Designing a nanobody against a ribosomal subunit interface protein

The target was a ribosomal subunit interface protein from the Bacteroidota/Chlorobiota group: MTILFNTDKNITVSEKFDASLTTLITNELTRFTDHITRLEVHISDENGSKEGPNDKRCMIEARLEGLQPIAVTGQGDSTEHAVKGAVAKLKAALDTVVGKLKSH

The starting nanobody, numbered sequentially along its chain, was: QVQLQESGGGLVQPGGSLRLSCAASGSELSSYVVGWYRQAPGKQREPVAISLGIRFIEYAEPVKGRFTISRDNAQNKVYLQMNSLKPEDTAVYYCWLWNINPRSESWGQGTQVTVSS

Here is the predicted structure of the unmutated complex.
Amino acid sequence: MTILFNTDKNITVSEKFDASLTTLITNELTRFTDHITRLEVHISDENGSKEGPNDKRCMIEARLEGLQPIAVTGQGDSTEHAVKGAVAKLKAALDTVVGKLKSH
Amino acid sequence: QVQLQESGGGLVQPGGSLRLSCAASGSELSSYVVGWYRQAPGKQREPVAISLGIRFIEYAEPVKGRFTISRDNAQNKVYLQMNSLKPEDTAVYYCWLWNINPRSESWGQGTQVTVSS
């Protein structure tokens, strides 16, 4: 699974921060990492100059072999929270597919 | 607007094999999660196998090791190879497409599989 980060110029990203986000994403998607070929992670500052909740936005585009890309969004008061929110939505969508087989 | 047509069903003895085929038209398979469901007389329709893309595949427990789902996005076809068939596998088998976002389902008309000595 290849992860590519793309951020607004107002958001500073370091090598340590990228490694931390990569670890978070990989841990949350453990079951699917062998099947996802590429994640494109786009992080933006929704509010710019304003204070408020949910001022960071994350959009993740997931590519699985043989399927059109899946896109999800998350928001949070920090880059980490926005990424975690988007990852949780992606995981939930994929888990819904698997859950169809385990209905008893 | 997607149309699904199953084929390959029939009568087979226990221990036998069948290969089901599902031809899709009106849309590309790459837009969908694909799968097979079955419904025995008087029972609820139940999932058999689901494919999320080419490599993410899950099977219902009663069919693990005996059935194999595959897809060919270029030919717009889904397959179910059924081996070591048992009388309990007797059902109408439905091809199924599901879109994750927006959520939608499409079903074929079904093909009968009868496993009887």
């Amino acid at each position: 699974m290849t992860i590519l980060f793309n951020t607004d110029k107002n958001i500073t990203v370091s090598e340590k921060f990228d490694a931390s986000l990569t670890t978070l994403i990989t841990n949350e998607l453990t079951r699917f990492t062998d099947h996802i070929t590429r994640l494109e992670v786009h992080i933006s500052d929704e509010n710019g100059s304003k204070e408020g909740p949910n001022d960071k936005r994350c959009m993740i585009e997931a590519r699985l072999e043989g399927l059109q890309p899946i896109a999800v969004t998350g928001q949070g008061d920090s880059t980490e929270h926005a990424v975690k929110g988007a990852v949780a939505k992606l995981k939930a969508a994929l888990d819904t597919v698997v859950g169809k087989l385990k209905s008893h | 607007q997607v149309q699904l047509q199953e084929s390959g069903g029939g009568l087979v003895q226990p221990g036998g094999s069948l290969r089901l085929s599902c031809a899709a038209s009106g849309s590309e398979l790459s837009s969908y999660v694909v799968g097979w469901y079955r419904q025995a007389p008087g029972k609820q329709r139940e999932p058999v196998a689901i494919s999320l893309g080419i490599r993410f595949i899950e099977y219902a427990e009663p069919v693990k090791g005996r059935f194999t789902i595959s897809r060919d996005n270029a030919q717009n076809k889904v397959y179910l190879q059924m081996n070591s068939l048992k009388p309990e596998d007797t059902a109408v088998y439905y091809c199924w497409l599901w879109n994750i976002n927006p959520r939608s389902e499409s079903w074929g008309q079904g093909t009968q599989v009868t496993v009887s000595s």

Every structure and outcome described here came from a model's prediction, and none was measured in an experiment.

The first mutant combined F56V in the nanobody's CDR2 with W98D in CDR3, and predicted affinity fell. Both mutations removed a large aromatic side chain. Neither design could be placed reliably on the target, so contacts offered no explanation. The starting nanobody remained the incumbent, the design on which the next mutant was built and against which it was judged.

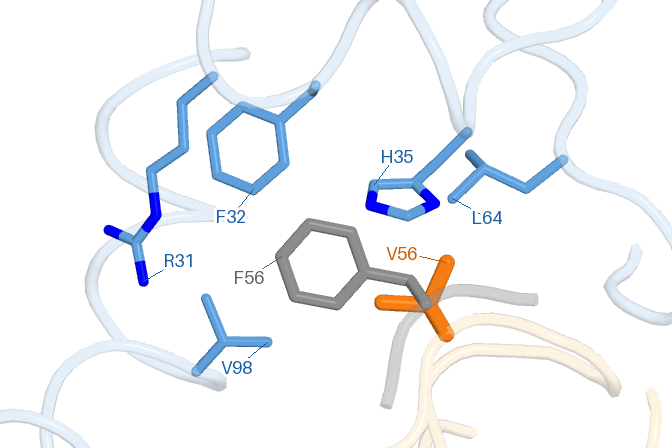
F56V near target R31, F32, H35, L64 and V98, with the old side chain gray, the new one orange and target residues blue. The close-ups each come from a single predicted structure, whose polar contacts are dashed; only those that persist from model to model count as bonds in the text.

Next came I100Q and R103K, both in CDR3, and this mutant was predicted to bind worse. A hydrophobic side chain became polar, and one positive residue replaced another. With the binding mode still uncertain, neither change could be tied to a contact.

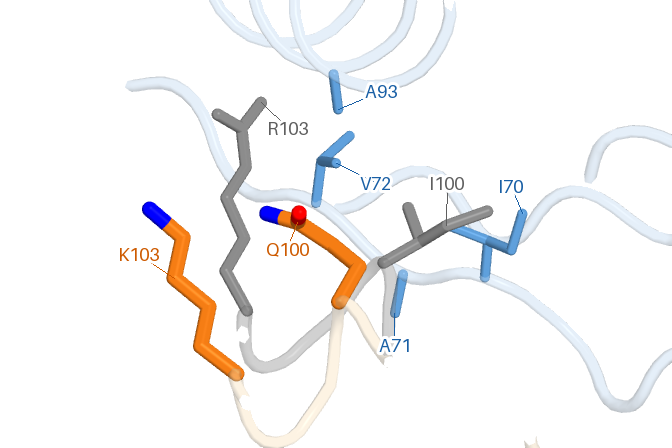
I100Q and R103K near target I70, A71, V72 and A93, with the old binder laid onto the new pose.

L52W with F56N lowered predicted affinity as well. CDR2 gained a bulky ring at one position and lost a ring at another, but again there was no dependable pose to interpret.

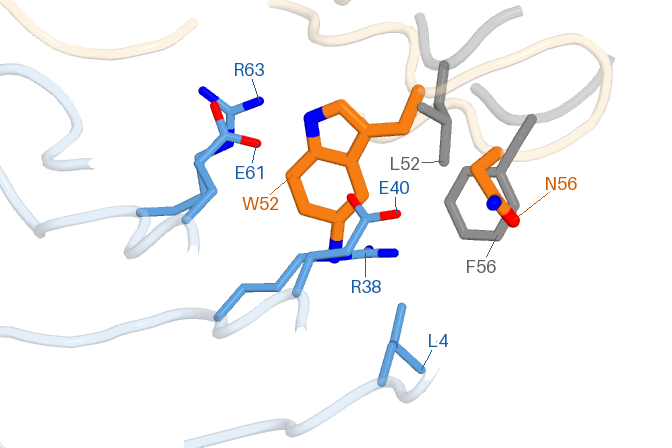
L52W and F56N near target L4, R38, E40, E61 and R63, with the old binder superimposed on the new pose.

With Y32A in CDR1 and Y59R in CDR2, the nanobody was predicted to bind more weakly. Two tyrosines gave way to a methyl group and a positive charge. Its placement stayed unresolved, and the starting design stood.

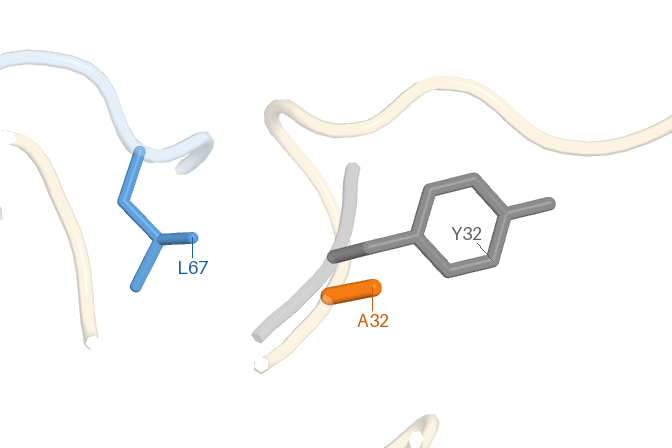
Y32A beside target L67.

The next mutant paired S30N in CDR1 with W98Y in CDR3, and predicted affinity rose. Now a credible pose appeared. Binder N30 lay against target Q68, their backbones joined by a hydrogen bond, while binder Y98 rested on V97 and K100 of a target helix. A tyrosine ring can cover valine and the carbon stem of lysine while leaving its hydroxyl exposed, which may have suited that surface. Either mutation could have driven the gain, and both entered the new incumbent.

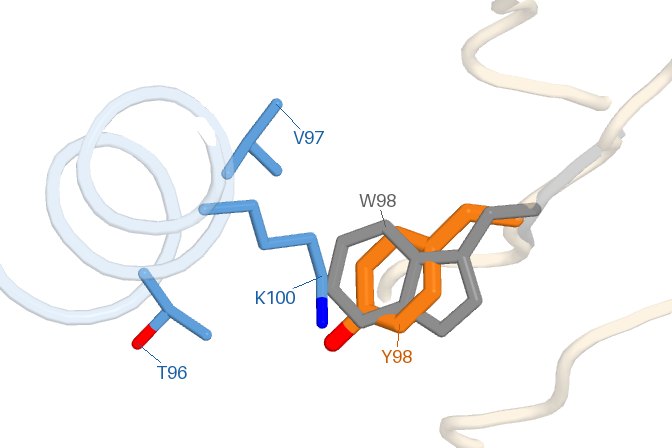
W98Y with target T96, V97 and K100.

N30G and G53N followed, and predicted affinity fell sharply. The pose became unreliable again. Glycine removed the binder side chain that had leaned on target Q68 and probably loosened CDR1. Binder G53 had only grazed target E65, G66 and L67, and asparagine may have been too large for that spot.

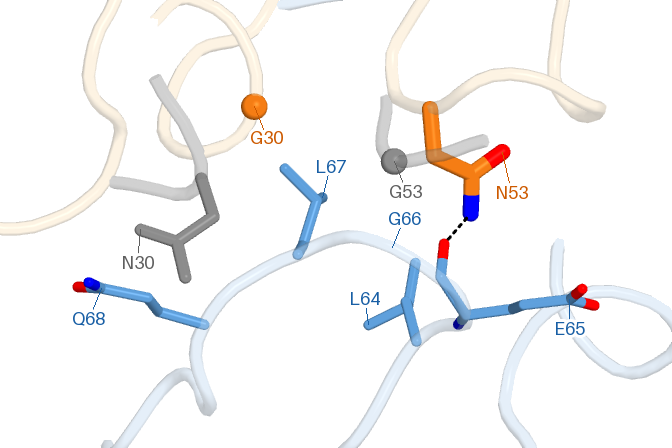
G53N and N30G along the target stretch from L64 to Q68.

A mutant carrying E28L and I50V was predicted to bind worse. In the incumbent, binder E28 had just brushed target Q68, whereas binder I50 sat against target L101. Shortening isoleucine might have weakened that hydrophobic contact, although the mutant gave no trustworthy pose in which to check.

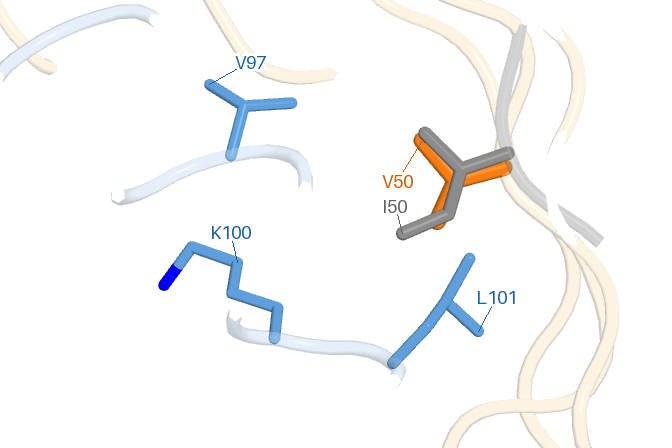
I50V near target V97, K100 and L101.

Then came I54L and E58L, both in CDR2, and the nanobody was predicted to bind more tightly. Binder L54 did what isoleucine had done, touching target E65 and G66 and making a backbone hydrogen bond with E65. At binder position 58, glutamate had met only target L101, while leucine reached V98 too. Replacing a charge beside hydrophobic helix residues was a plausible source of the gain, though it was never tested alone. Both leucines were carried forward.

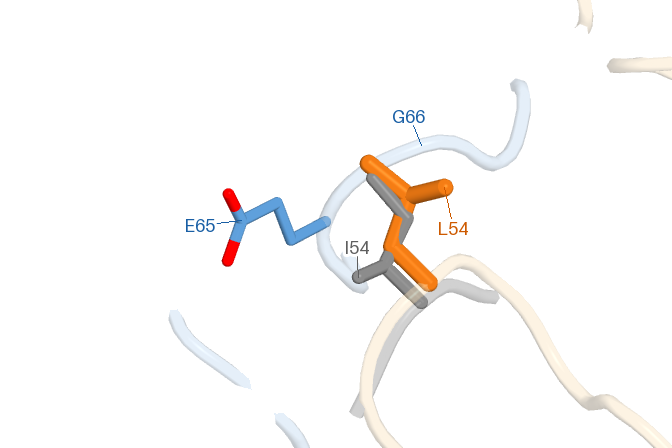
I54L beside target E65 and G66.

S31E together with F56T sent predicted affinity far down. Binder position 31 stayed at the fringe of target L67 and Q68. Binder F56, however, had spanned target F32, H35 and V98, and threonine retained only H35, now with a hydrogen bond. Binder L52 also shifted from target L67 to L94 and V97. The likely lesson was that a new hydrogen bond could not replace the broad surface covered by the ring.

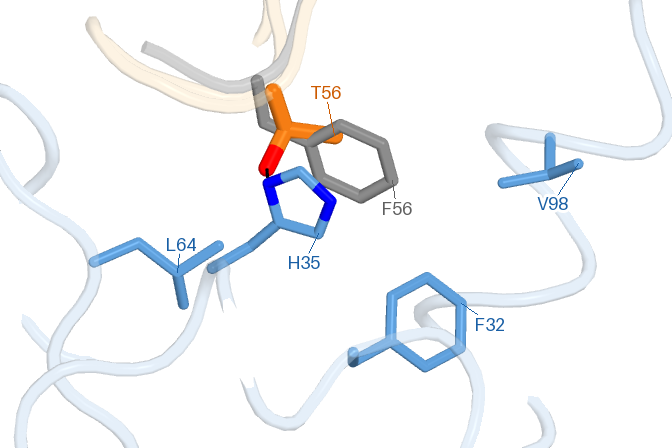
F56T among target F32, H35, L64 and V98.

With S31Y and G53S, predicted affinity rose. Both binder positions went from glancing contact to real packing, Y31 against target Q68 and S53 against target L64. Around them, binder L52 exchanged target L67 for F32 and V97, binder I100 gained target A93, and binder L54 let go of target G66. The added bulk seemed to settle the nanobody against the hydrophobic surface. This mutant became the incumbent.

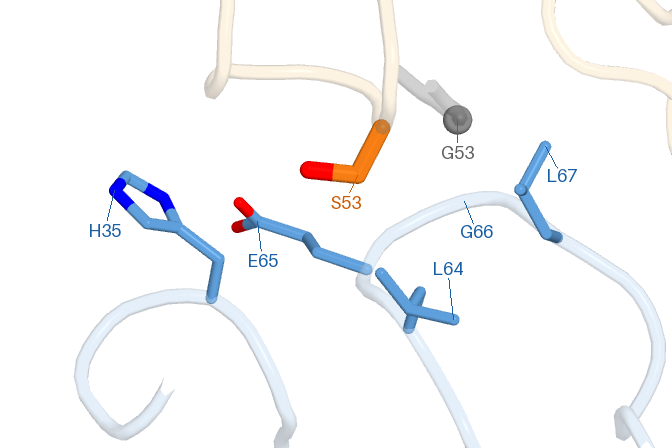
G53S with target H35, L64, E65, G66 and L67.

The combination of Y31F and I50V was predicted to bind more weakly. Without its hydroxyl, the binder's ring at 31 still lay on target Q68. Binder V50 kept target L101 but no longer reached K100. Meanwhile binder L52 traded target F32 for L94, and binder I100 picked up target V97. I50V had now appeared in two setbacks, suggesting that isoleucine's extra carbon was useful, though each time it had a companion mutation.

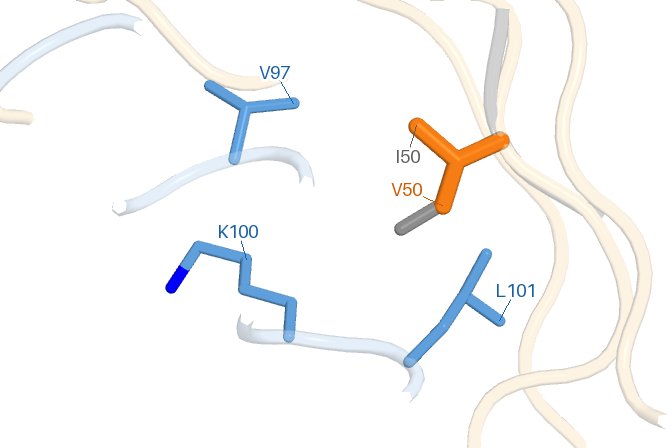
I50V alongside target V97, K100 and L101.

N30K and L54R came next, with a steep fall in predicted affinity. The backbone hydrogen bonds to target Q68 and E65 survived, but binder K30 lacked asparagine's packing against Q68. Binder R54 touched target E65 without forming a salt bridge, and its neighbor R55 stopped packing there. Binder L52 also lost target F32. Intact backbone bonds were apparently not enough when the surrounding side chains fitted less well.

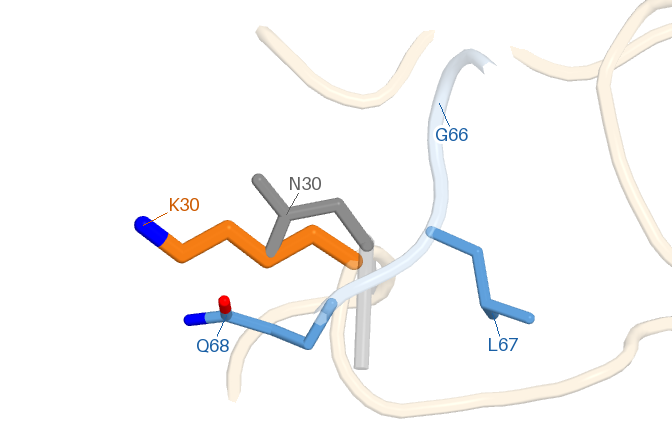
N30K near target G66, L67 and Q68.

When N30K was paired with Y32K instead, the mutant was predicted to bind far worse. This time binder K30 held no lasting contact, losing even the backbone bond to target Q68, and binder K32 merely skimmed target L67 and Q68. The losses spread: binder V33 left target V97, binder L52 left target F32, and framework N73 lost its hydrogen bond to the target G66 backbone. Two nearby positive charges may have unsettled CDR1.

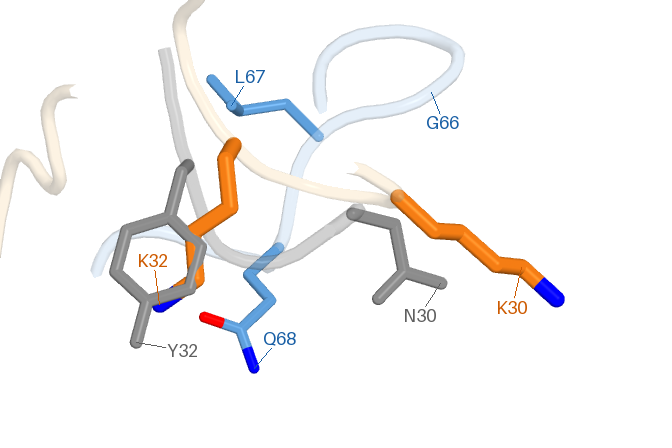
N30K and Y32K beside target G66, L67 and Q68.

L54R with N101Y also lowered predicted affinity. Here binder R54 did form a salt bridge with target E65, on top of the existing contacts. In CDR3, however, N101 had hydrogen bonded to the backbone of target A71, and tyrosine replaced that bond with packing on target V72. Surface salt bridges often contribute little, and this one may not have paid for the lost bond to the strand.

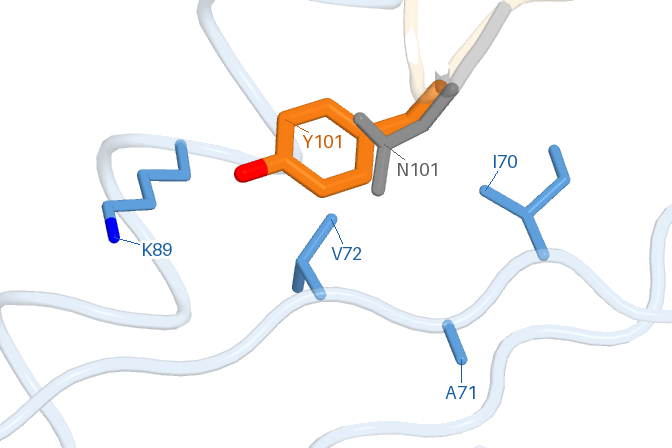
N101Y near target I70, A71, V72 and K89.

For S53G with I100Q, the prediction was much weaker binding. No reliable pose remained. Glycine took away the binder side chain that had met target L64, and glutamine put a polar amide where binder I100 had nestled against target I70 and A93. Burying an amide among nonpolar groups is costly, so either mutation could have done harm.

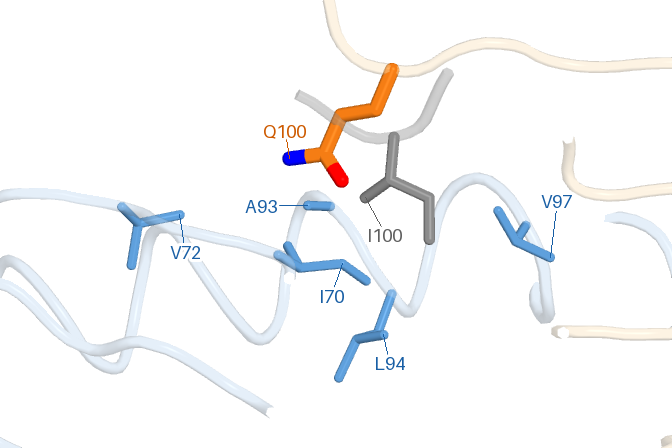
I100Q among target I70, V72, A93, L94 and V97.

The next pair was L54N and L58I, and predicted affinity dropped a long way. Yet both positions kept their target partners, E65 for one and V98 and L101 for the other. Elsewhere, binder V33 lost target V97, binder I100 gained it, and binder L52 lost target F32. Contacts at the mutated positions did not explain so large a fall; altered polarity or branching may have shifted the wider fit.

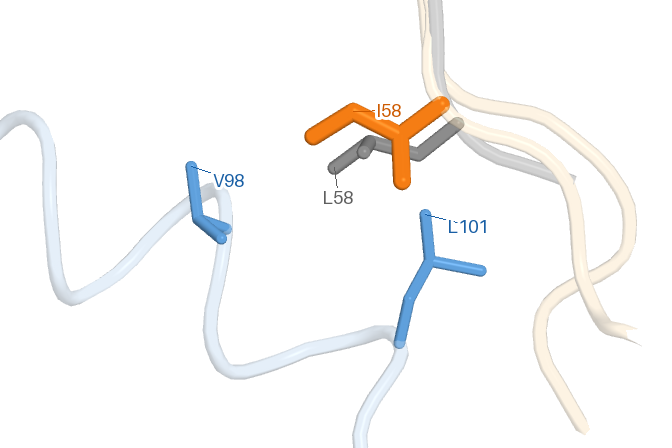
L58I beside target V98 and L101.

A mutant with N30Y and L58K was predicted to bind far more weakly. Its contacts actually expanded. Binder Y30 kept the backbone bond and spread across target G66, L67 and Q68, binder L54 and R71 engaged target G66, and binder L52 reached target L94. But binder K58, still against target V98 and L101, brought a positive charge close to target R31. Repulsion, together with a charge on a hydrophobic patch, plausibly outweighed the added contact.

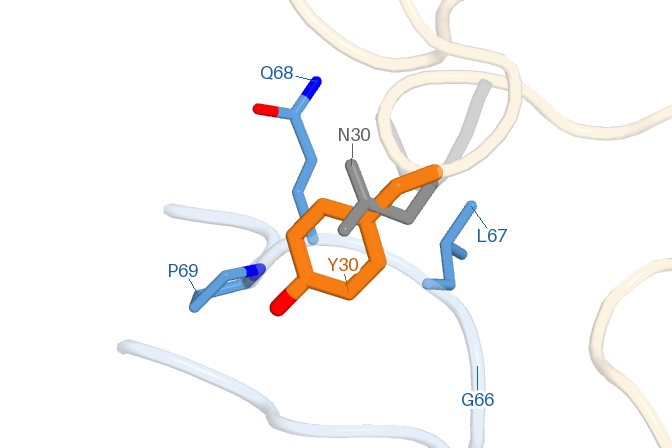
N30Y with target G66, L67, Q68 and P69.

I57L and I100L were tried together, and the nanobody was predicted to bind better. Binder position 57 made no persistent target contact before or after. Binder L100 kept target I70 and A93 and extended to L94. Leucine branches farther from the backbone than isoleucine, which may have filled this hydrophobic site better, although an indirect effect of L57 could not be excluded. Both mutations joined the incumbent.

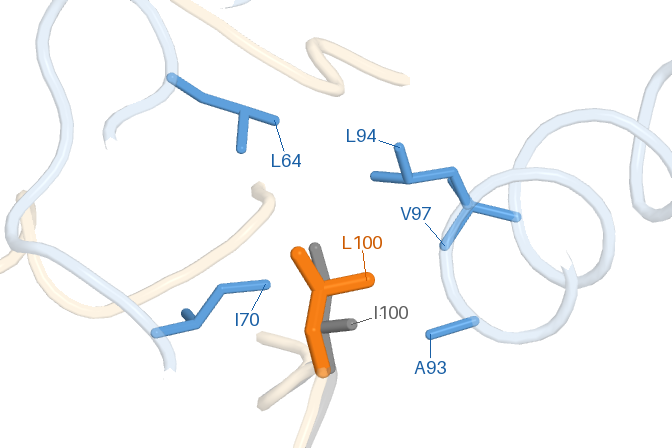
I100L among target L64, I70, A93, L94 and V97.

With N30S and L100Y, predicted affinity fell. Binder S30 preserved the backbone bond to target Q68 but gave up the packing. Binder Y100 retained leucine's partners and added target V97, while binder L52 once more lost target F32. Serine may have been too small, or tyrosine bulky enough to displace its neighbors. The incumbent stayed.

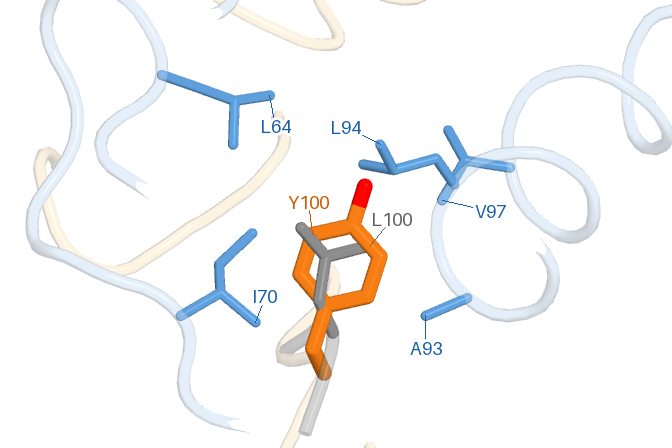
L100Y among target L64, I70, A93, L94 and V97.

The best design overall therefore carried S30N, S31Y, G53S, I54L, I57L, E58L, W98Y and I100L. It had a confidently modelled interface and was predicted to bind far better than the starting nanobody.

Its sequence was: QVQLQESGGGLVQPGGSLRLSCAASGSELNYYVVGWYRQAPGKQREPVAISLSLRFLLYAEPVKGRFTISRDNAQNKVYLQMNSLKPEDTAVYYCWLYNLNPRSESWGQGTQVTVSS

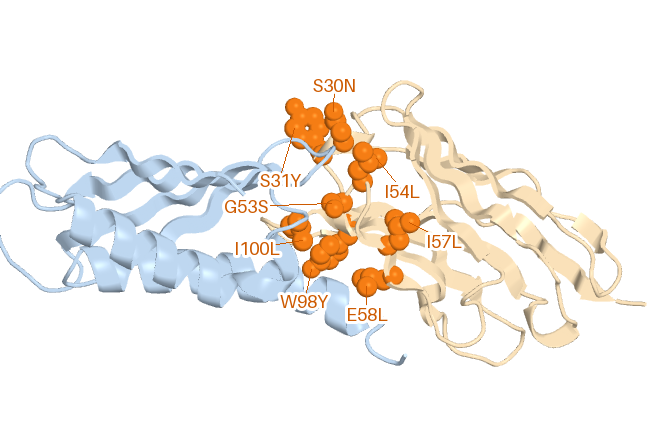
The whole final complex, with the target pale blue, the binder pale orange and side chains that differ from the start as orange spheres.

So what did this target want from a binder? The predictions favored well-fitted hydrophobic side chains across its helices and neighboring residues. That meant binder L52 against target F32, L64, L94 and V97, an aromatic F56 against target F32 and H35, and binder I50 and L58 around target L101. In CDR3, it meant Y98 on target V97 and K100, and L100 on target I70, A93 and L94.

Along the target's loop and adjoining strands, the predictions favored hydrogen bonds supported by close packing. Binder N30 and Y31 held target Q68, a small S53 met target L64, and binder L54 bonded to the backbone of target E65 while R55 supplied the salt bridge. Binder N73 and N101 bonded to the target backbone at G66 and A71.

Because mutations came in pairs, the cautions remained inferences. The predictions went against lysine at binder positions 30 and 32, charge at 58, polar replacements at 54, a shorter side chain at 50, glutamine or tyrosine at 100, and loss of the ring at 56. They also repeatedly disfavored mutants that drew binder L52 away from target F32, even when new contacts appeared elsewhere.